Substitutions in an antibody Fv designed against Klebsiella pneumoniae SecD

The target was the preprotein translocase subunit SecD from Klebsiella pneumoniae.

Target sequence: MEVDMDTALGKLQEQNIDSLRSELRDKGIPYATVRKEDNYGLSIVFRDSAARDQAISYLSPRHRDLVISSQGDNSLKAVMTDERLKEAREYAGSAEH

Starting Fv, numbered sequentially along each chain: VH: EVQLQQSGAELVRPGALVKLSCKASGFTIKYIDIHWVKQRPEQGLELIGWIKAGNGKTIYDPKFQDKASITADTSSNTAYLQLSSLTSEDTAVYYCAREQDNALFYWGQGTTLTVSS VL: DIKMTQSPSSMSASLGESVTITCKASRDISKFLSWYQQKPWKSPKTLIYYASILNDGVPSRFSGSGSGQDYSLTISSLESDDTATYYCLQLESLPYTFGSGTKLELK

Folding the sequences together gives this model.
């Protein structure tokens, strides 16, 4: 069931991406683009480091399932916690029963 | 794959009301901003308005404030454009579009509305 | 509301030439501007977003530039497939507004 697990995590990644886009737009925090990253993570490129820092402060307490940190000059990186990944893999593995 | 499938062409009389639909597939509209765009024959693109489908909040271009009503139904993954008090000026192609990363990246195929007496 | 002044309204150019289309915003839009290509009977296609980032699958002969209120789209080495109408869109503040369009025809 590795195929079902990879599909489930990929859908969760896409949902996280869409959700973070929406929250940034709601708060009025300007960003340029969102990119997929390894391990079902994502990165977001901002106009400047001030917008990036504002985004980290805003998003982190709202997403305890994500580790959100600075990446480079104007980007952030968000990855699921090890606990969330384990939980998602266990759910995908049990969905057959 | 992301797709926006719009309802079919409409031929209506002046003074009527019409409701156009835009069904999303490959994503959930709950997290997405949807825009409606008008294009009269041989004319440019005009932004009608915007909806955040997850909470139903809308903002309209002032030109369309009293003409258009935008709604969304997250359970059917569909956005709607309602146009009222139709006149010949409403004859146009109407597009729905998904906003992503500071652009309208995904467009429906368009719905042709003809208002004819 | 932000007004977008797009110029020229139409142009003719020869294969292989380079052309530039401009959009001027009524106030600073901080690179929240996108460019679209529309061919007859078709939905618009996104060329460039955030003023200068090329959309996937768009040829590199398309480029965008600008900041503040002044933005441009440049098409180098024109091909017959570039016959279309081009629009800018500001996305800095709702309601978003389009430029009036530029119809490009090849001689």
């Amino acid at each position: 069931m590795e195929v079902d697990m990879d599909t489930a995590l990929g859908k969760l990644q896409e949902q996280n991406i869409d959700s973070l886009r929406s929250e940034l737009r709601d708060k009025g925090i300007p960003y340029a683009t969102v990119r997929k990253e390894d391990n079902y993570g994502l990165s977001i490129v901002f106009r400047d480091s001030a917008a990036r820092d504002q985004a980290i402060s805003y998003l982190s307490p709202r997403h305890r399932d994500l580790v959100i940190s600075s990446q480079g000059d104007n980007s952030l990186k968000a990855v699921m916690t090890d606990e969330r990944l384990k939980e998602a893999r266990e759910y995908a593995g049990s969905a057959e029963h | 794959e992301v797709q926006l499938q719009q309802s079919g062409a409409e031929l209506v009389r002046p003074g009527a009301l019409v409701k156009l639909s835009c069904k999303a597939s490959g994503f959930t509209i709950k997290y997405i901003d949807i825009h409606w765009v008008k294009q009269r024959p041989e004319q440019g693109l005009e932004l009608i308005g915007w909806i955040k489908a997850g909470n139903g909040k809308t903002i309209y271009d002032p030109k369309f404030q009293d003409k258009a009503s935008i709604t969304a139904d997250t359970s059917s993954n569909t956005a709607y454009l309602q146009l009222s008090s139709l006149t010949s000026e409403d004859t146009a192609v109407y597009y729905c579009a998904r906003e992503q990363d500071n652009a309208l990246f995904y467009w429906g195929q368009g719905t042709t509305l003809t208002v004819s007496s | 509301d932000i007004k977008m002044t797009q110029s020229p309204s139409s142009m003719s150019a020869s294969l292989g030439e380079s052309v530039t289309i401009t959009c001027k915003a009524s106030r600073d839009i901080s690179k929240f501007l996108s460019w679209y290509q529309q061919k007859p009977w078709k939905s618009p296609k996104t060329l460039i977003y955030y003023a200068s980032i090329l959309n996937d699958g768009v040829p590199s002969r398309f480029s965008g530039s600008g900041s503040g209120q002044d933005y441009s789209l440049t098409i180098s080495s024109l091909e017959s497939d570039d016959t279309a109408t081009y629009y800018c869109l500001q996305l800095e503040s709702l309601p978003y507004t389009f430029g009036s369009g530029t119809k490009l025809e090849l001689k």

All structures and binding effects described here came from computational prediction, and none was measured in a laboratory.

(1) The heavy R98Y variant, altered in CDR-H3, was predicted to bind worse than the starting sequence. The arginine had formed a salt bridge with target D18 while lying near the positive charge of target R21. With tyrosine, the Fv could not be placed reliably, suggesting that the salt bridge outweighed any repulsion. Heavy R98 was retained.

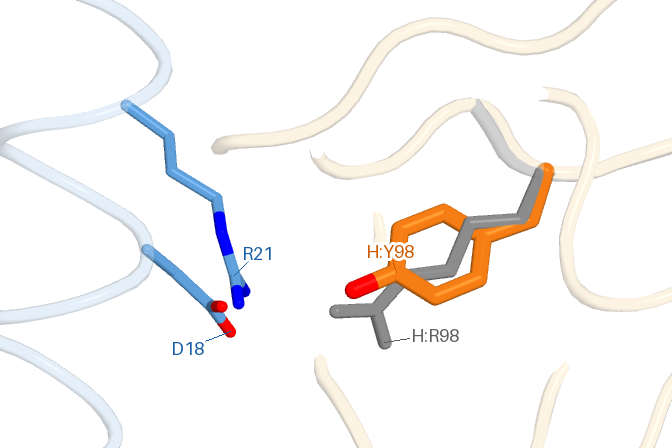
Heavy R98Y laid onto the parent's pose, with the old side chain in gray, the new one in orange, and target D18 and R21 in blue. Each close-up shows one of several predicted models, with close polar atoms joined by dashes; the text goes by what most predictions agree on, which may be fewer bonds.

(2) Heavy Y31L, in CDR-H1, made predicted binding stronger. Tyrosine had rested against D18 and S19 of the target helix, whereas leucine kept only D18. Heavy I32 also stopped packing against target D18, and heavy K52 lost its hydrogen bond to target S22. These losses did not explain the gain. The variant became the parent sequence.

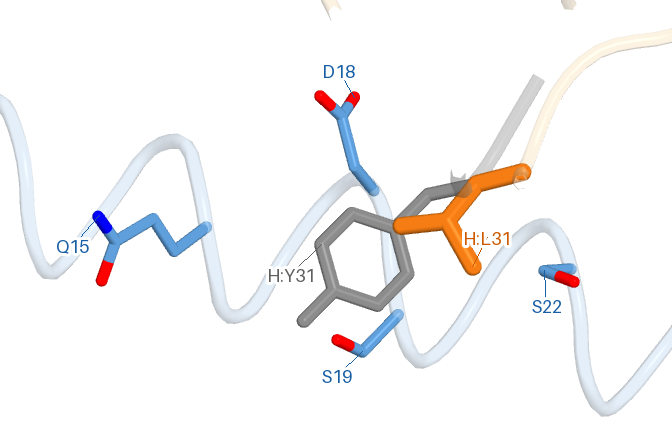
Heavy Y31L beside target Q15, D18, S19 and S22.

(3) With light F32Y in CDR-L1, the Fv was expected to bind about as well as the parent sequence. Phenylalanine had packed against P30 in a target loop, while tyrosine only grazed target P30 and Y31. The added hydroxyl gained no hydrogen bond to the target here, and the substitution was not adopted.

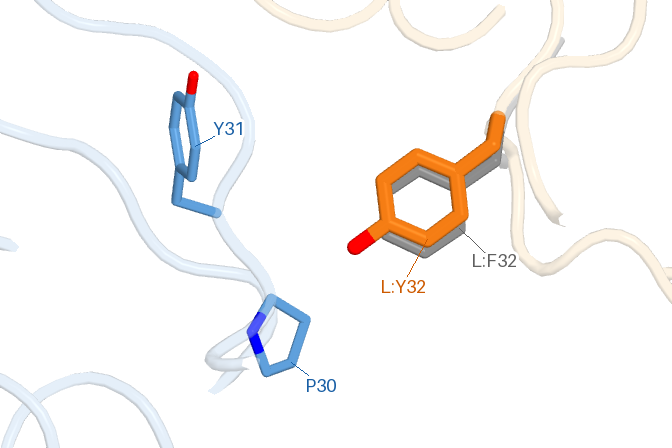
Light F32Y beside target P30 and Y31.

(4) After heavy K52R, in CDR-H2, computed affinity was roughly level with that of the parent sequence. Lysine and arginine each formed a salt bridge with target D26 and sat near target R25, so the positive charge appeared to serve similarly in either form in this background. Lysine stayed.

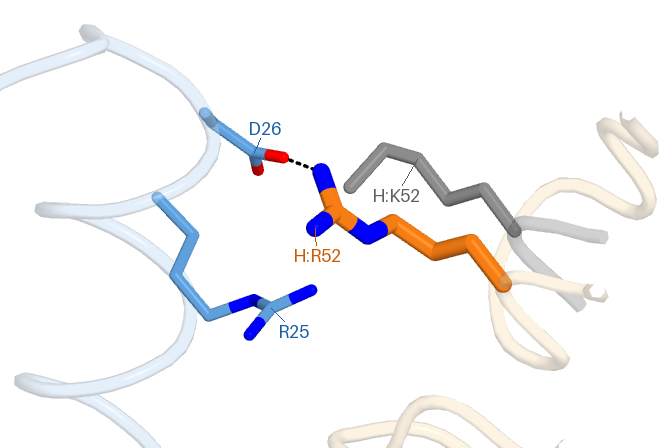
Heavy K52R with target R25 and D26.

(5) Modelling heavy D101N, in CDR-H3, suggested far poorer binding. The aspartate had made a salt bridge with target R21, packed against target T33, and hydrogen-bonded to target Y31, T33 and the V34 backbone. The variant yielded no dependable complex. Because asparagine is similar in size but neutral, the negative charge probably anchored this network. Heavy D101 was kept.

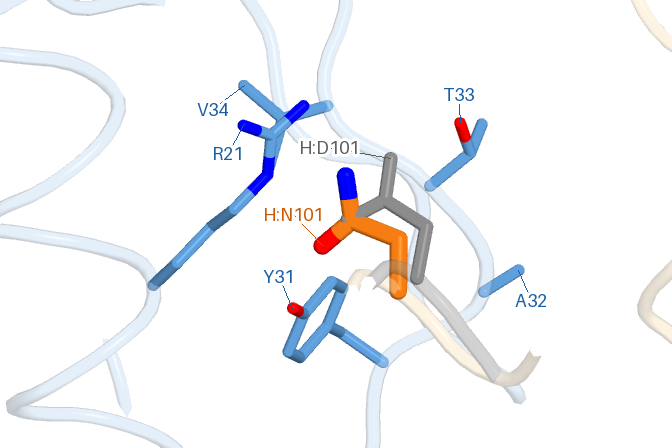
Heavy D101N laid onto the parent's pose, with target R21, Y31, A32, T33 and V34.

(6) The predicted effect of light S30T, in CDR-L1, was to leave binding essentially as it was. Serine and threonine each made only marginal contact with target R47, so the extra methyl group apparently added little. The parent sequence was unchanged.

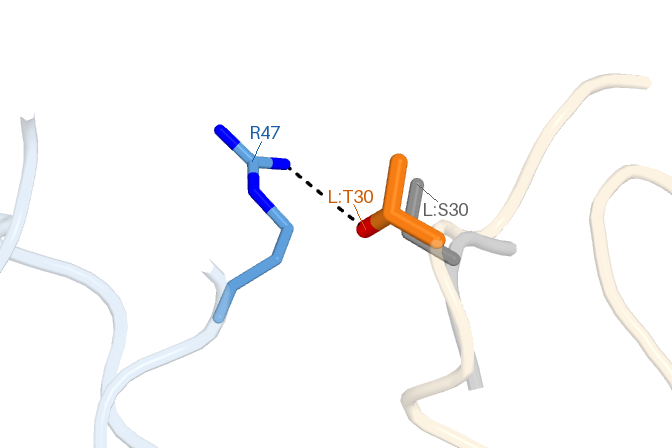
Light S30T beside target R47.

(7) The light Y50I variant, altered in CDR-L2, was predicted to bind far worse than the parent sequence. Tyrosine had lain against A32 on a target strand, and with isoleucine the binding geometry was uncertain. A shorter, branched side chain may have been unable to cover the small alanine as a flat ring did. Light Y50 was retained.

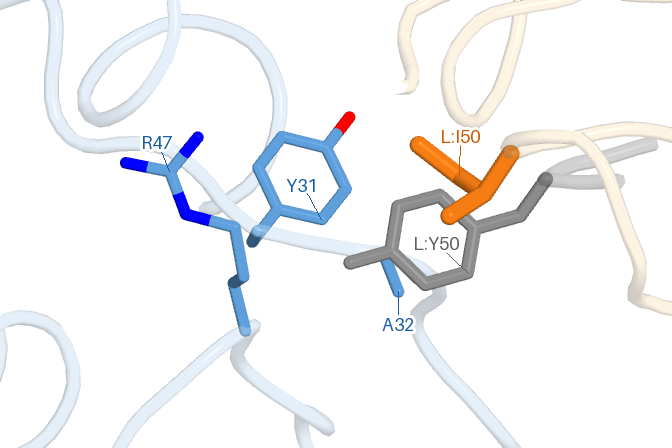
Light Y50I with target Y31, A32 and R47.

(8) Heavy Q100Y, in CDR-H3, made modelled binding much weaker. Glutamine had packed against target R21, the same arginine that paired with heavy D101. No reliable arrangement emerged for the tyrosine variant, possibly because a bulky ring could not fit where the slender, flexible glutamine had. The substitution was discarded.

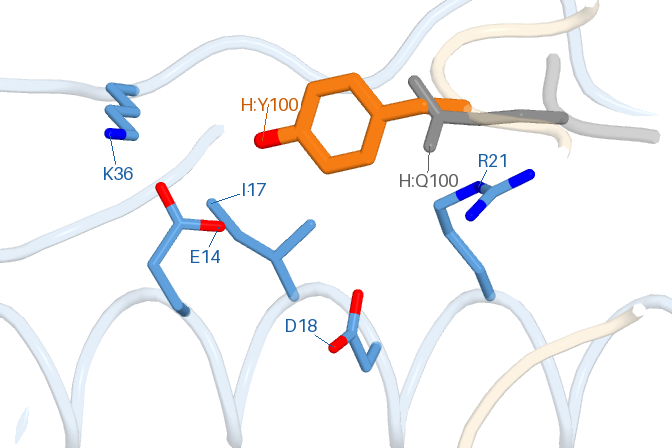
Heavy Q100Y with target E14, I17, D18, R21 and K36.

(9) With light Y49W, in the framework next to CDR-L2, the Fv was expected to bind far worse. Tyrosine had only brushed target A32 and T33, yet the tryptophan variant could not be positioned with confidence. Such faint contacts did not account for the size of the loss, although crowding by the larger ring was one possibility. Light Y49 stayed.

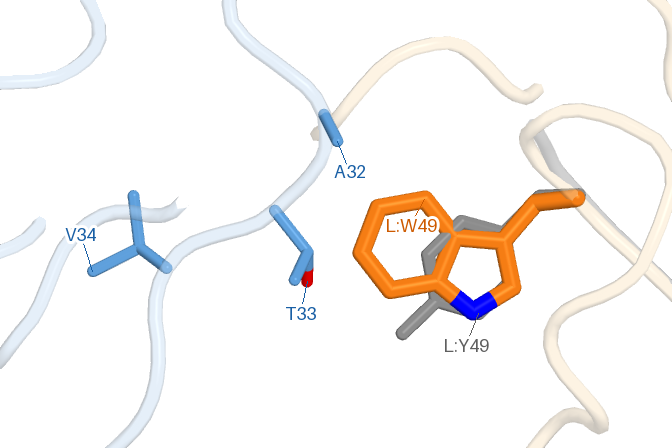
Light Y49W laid onto the parent's pose, with target A32, T33 and V34.

(10) After light I53Y, in CDR-L2, the Fv showed a gain in predicted affinity over the parent sequence. Isoleucine had made no consistent contact with the target, whereas tyrosine packed against target A32 and T33. The longer aromatic side chain probably extended coverage of the strand already met by light Y50. It was carried forward.

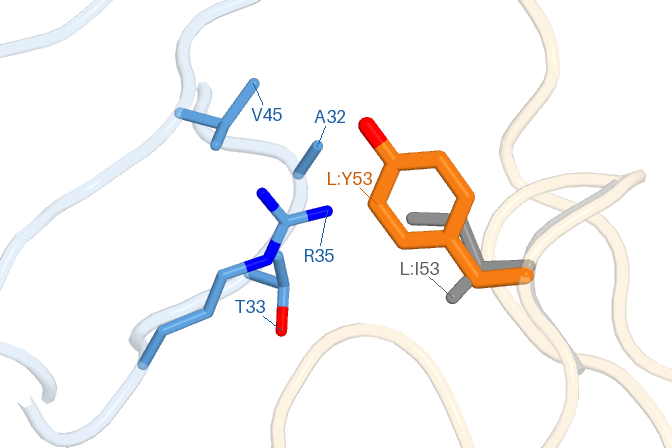
Light I53Y with target A32, T33, R35 and V45.

(11) Modelling heavy I32V, in CDR-H1, suggested poorer binding. Isoleucine had no persistent target contact in this parent sequence, and valine only skimmed target D18, so the contacts offered no explanation. The missing methyl group may have mattered for packing within the loop. Isoleucine was kept.

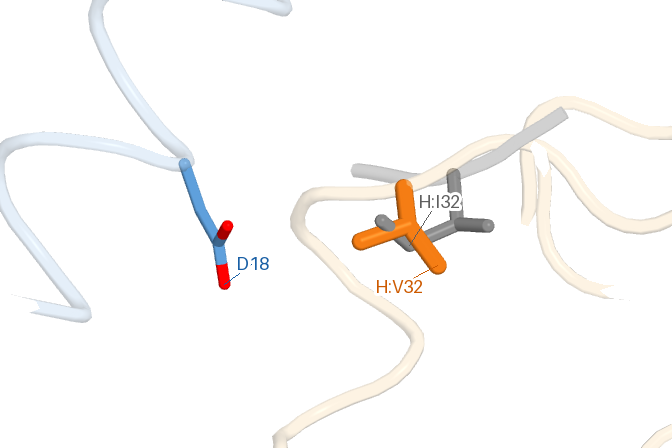
Heavy I32V beside target D18.

(12) The computed effect of heavy D33L, in CDR-H1, was to strengthen binding. A salt bridge with target R25 gave way to a faint leucine contact with that residue. Heavy K52 regained its hydrogen bond to target S22, while heavy L31 ceased packing against target D18. Since heavy E99 also paired with target R25, the aspartate may have contributed too little to repay the cost of shedding its water. Heavy L33 entered the parent sequence.

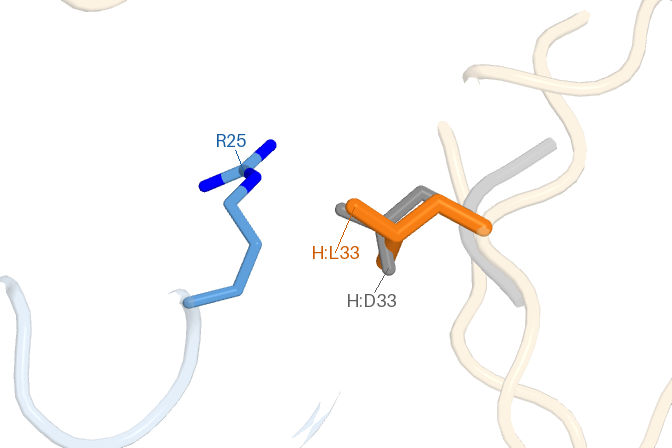
Heavy D33L beside target R25.

(13) The variant combining heavy K52R (CDR-H2), light F32Y (CDR-L1) and light S52N (CDR-L2) was predicted to bind worse. Heavy R52 preserved the bonds to target S22 and D26, light Y32 still lay against target P30, and light position 52 engaged the target in neither form. Elsewhere, heavy L31 shifted from target S22 to D18, and heavy E99 gained packing against target R25. The loss could not be traced to these contacts or to any single substitution, and the set was dropped.

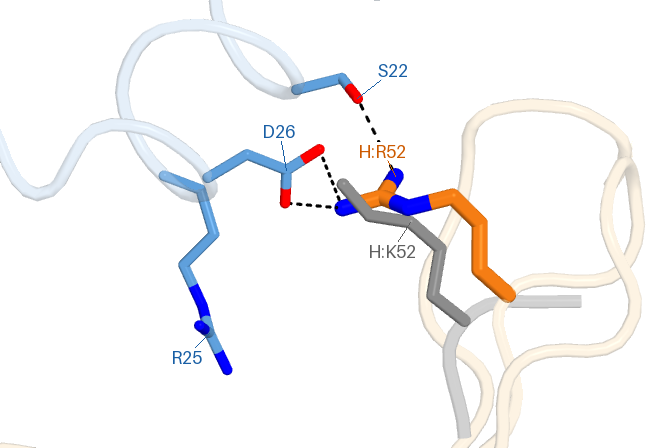
Heavy K52R with target S22, R25 and D26.

(14) Heavy K30T in CDR-H1, together with light S30G and light F32Y in CDR-L1, made predicted binding stronger. Heavy position 30 had no stable target contact before or after. Light S30 had merely grazed target R47, whereas glycine hydrogen-bonded to it through its own backbone. Light Y32 exchanged the phenylalanine's contact with target P30 for packing against target Y31 and R47 and a hydrogen bond to the target Y31 backbone. Light E92 gained a salt bridge with target R47, and heavy D101 packed against target Y31, although heavy N102 lost its hydrogen bond to the target A32 backbone. Glycine's flexibility may have let the tyrosine settle differently than in variants 3 and 13, but the individual contributions were not isolated. All three substitutions were carried forward.

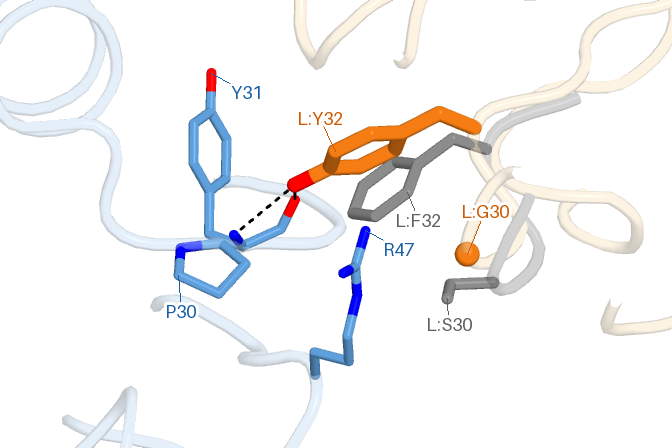
Light F32Y and light S30G with target P30, Y31 and R47.

(15) With heavy I32V in CDR-H1 of this new parent sequence, the Fv was expected to bind worse. The isoleucine's slight contact with target D18 disappeared, as did the packing of heavy D101 against target Y31 and the hydrogen bond from light G30 to target R47. Taken with variant 11, this suggested an indirect role for isoleucine in shaping the binding surface, and it was retained.

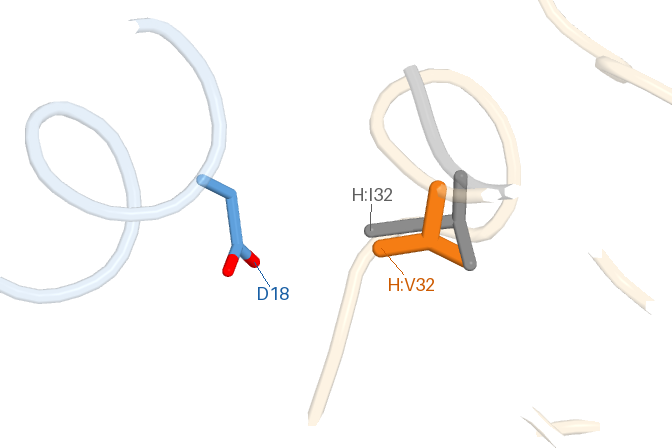
Heavy I32V with target D18.

(16) After heavy K52R, in CDR-H2, computed affinity fell below that of the parent sequence. Arginine kept the salt bridge with target D26 but lacked the lysine's hydrogen bond to target S22, and heavy D101 no longer packed against target Y31. The parent of variant 4 had no such hydrogen bond to lose, which may explain why the exchange was neutral there, although variant 13 had fared worse with the bond intact. Lysine was kept.

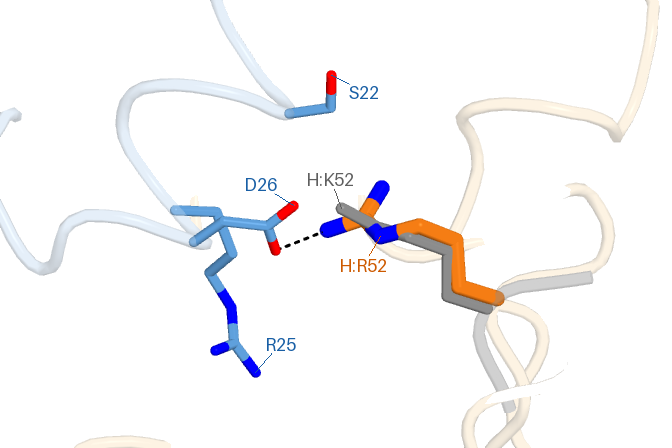
Heavy K52R beside target S22, R25 and D26.

Variant 14 was the best design overall, carrying heavy K30T, Y31L and D33L and light S30G, F32Y and I53Y. It was predicted to bind far better than the starting Fv, and its interface was modelled with confidence.

Final Fv: VH: EVQLQQSGAELVRPGALVKLSCKASGFTITLILIHWVKQRPEQGLELIGWIKAGNGKTIYDPKFQDKASITADTSSNTAYLQLSSLTSEDTAVYYCAREQDNALFYWGQGTTLTVSS VL: DIKMTQSPSSMSASLGESVTITCKASRDIGKYLSWYQQKPWKSPKTLIYYASYLNDGVPSRFSGSGSGQDYSLTISSLESDDTATYYCLQLESLPYTFGSGTKLELK

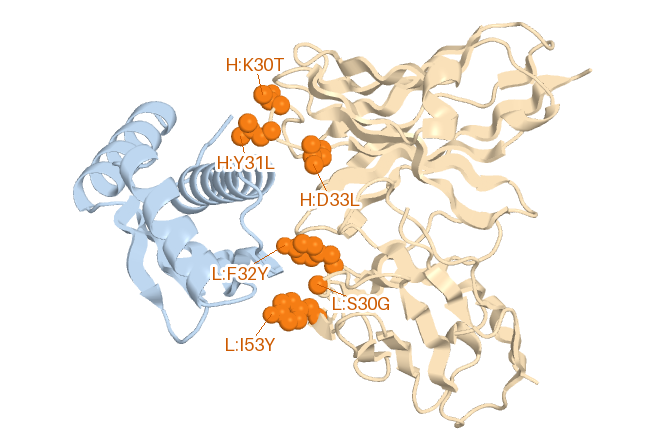
The final complex, with the target in pale blue, the Fv in pale orange and the side chains that differ from the start as orange spheres.

Along the charged target helix, the predictions favored complementary heavy-chain charges: heavy R98 against target D18, heavy E99 against target R25, heavy K52 against target D26 and S22, and heavy D101 linking target R21 to the strand at T33 and V34. Glutamine suited heavy position 100, beside target R21. Not every salt bridge helped, since leucine was preferred to aspartate at heavy position 33, as it was to tyrosine at heavy position 31.

Over target A32 and T33, the predictions favored tyrosines at light positions 49, 50 and 53. Target Y31 and R47 were best served by a combination that included light G30 and Y32, supported by light E92 and heavy N102. The changes to avoid were removing the charge at heavy 98 or 101, introducing a bulkier aromatic residue at heavy 100 or light 49, losing the ring at light 50, and shortening heavy I32 despite its scant target contact. Arginine at heavy 52 offered no predicted advantage over lysine in any background tried.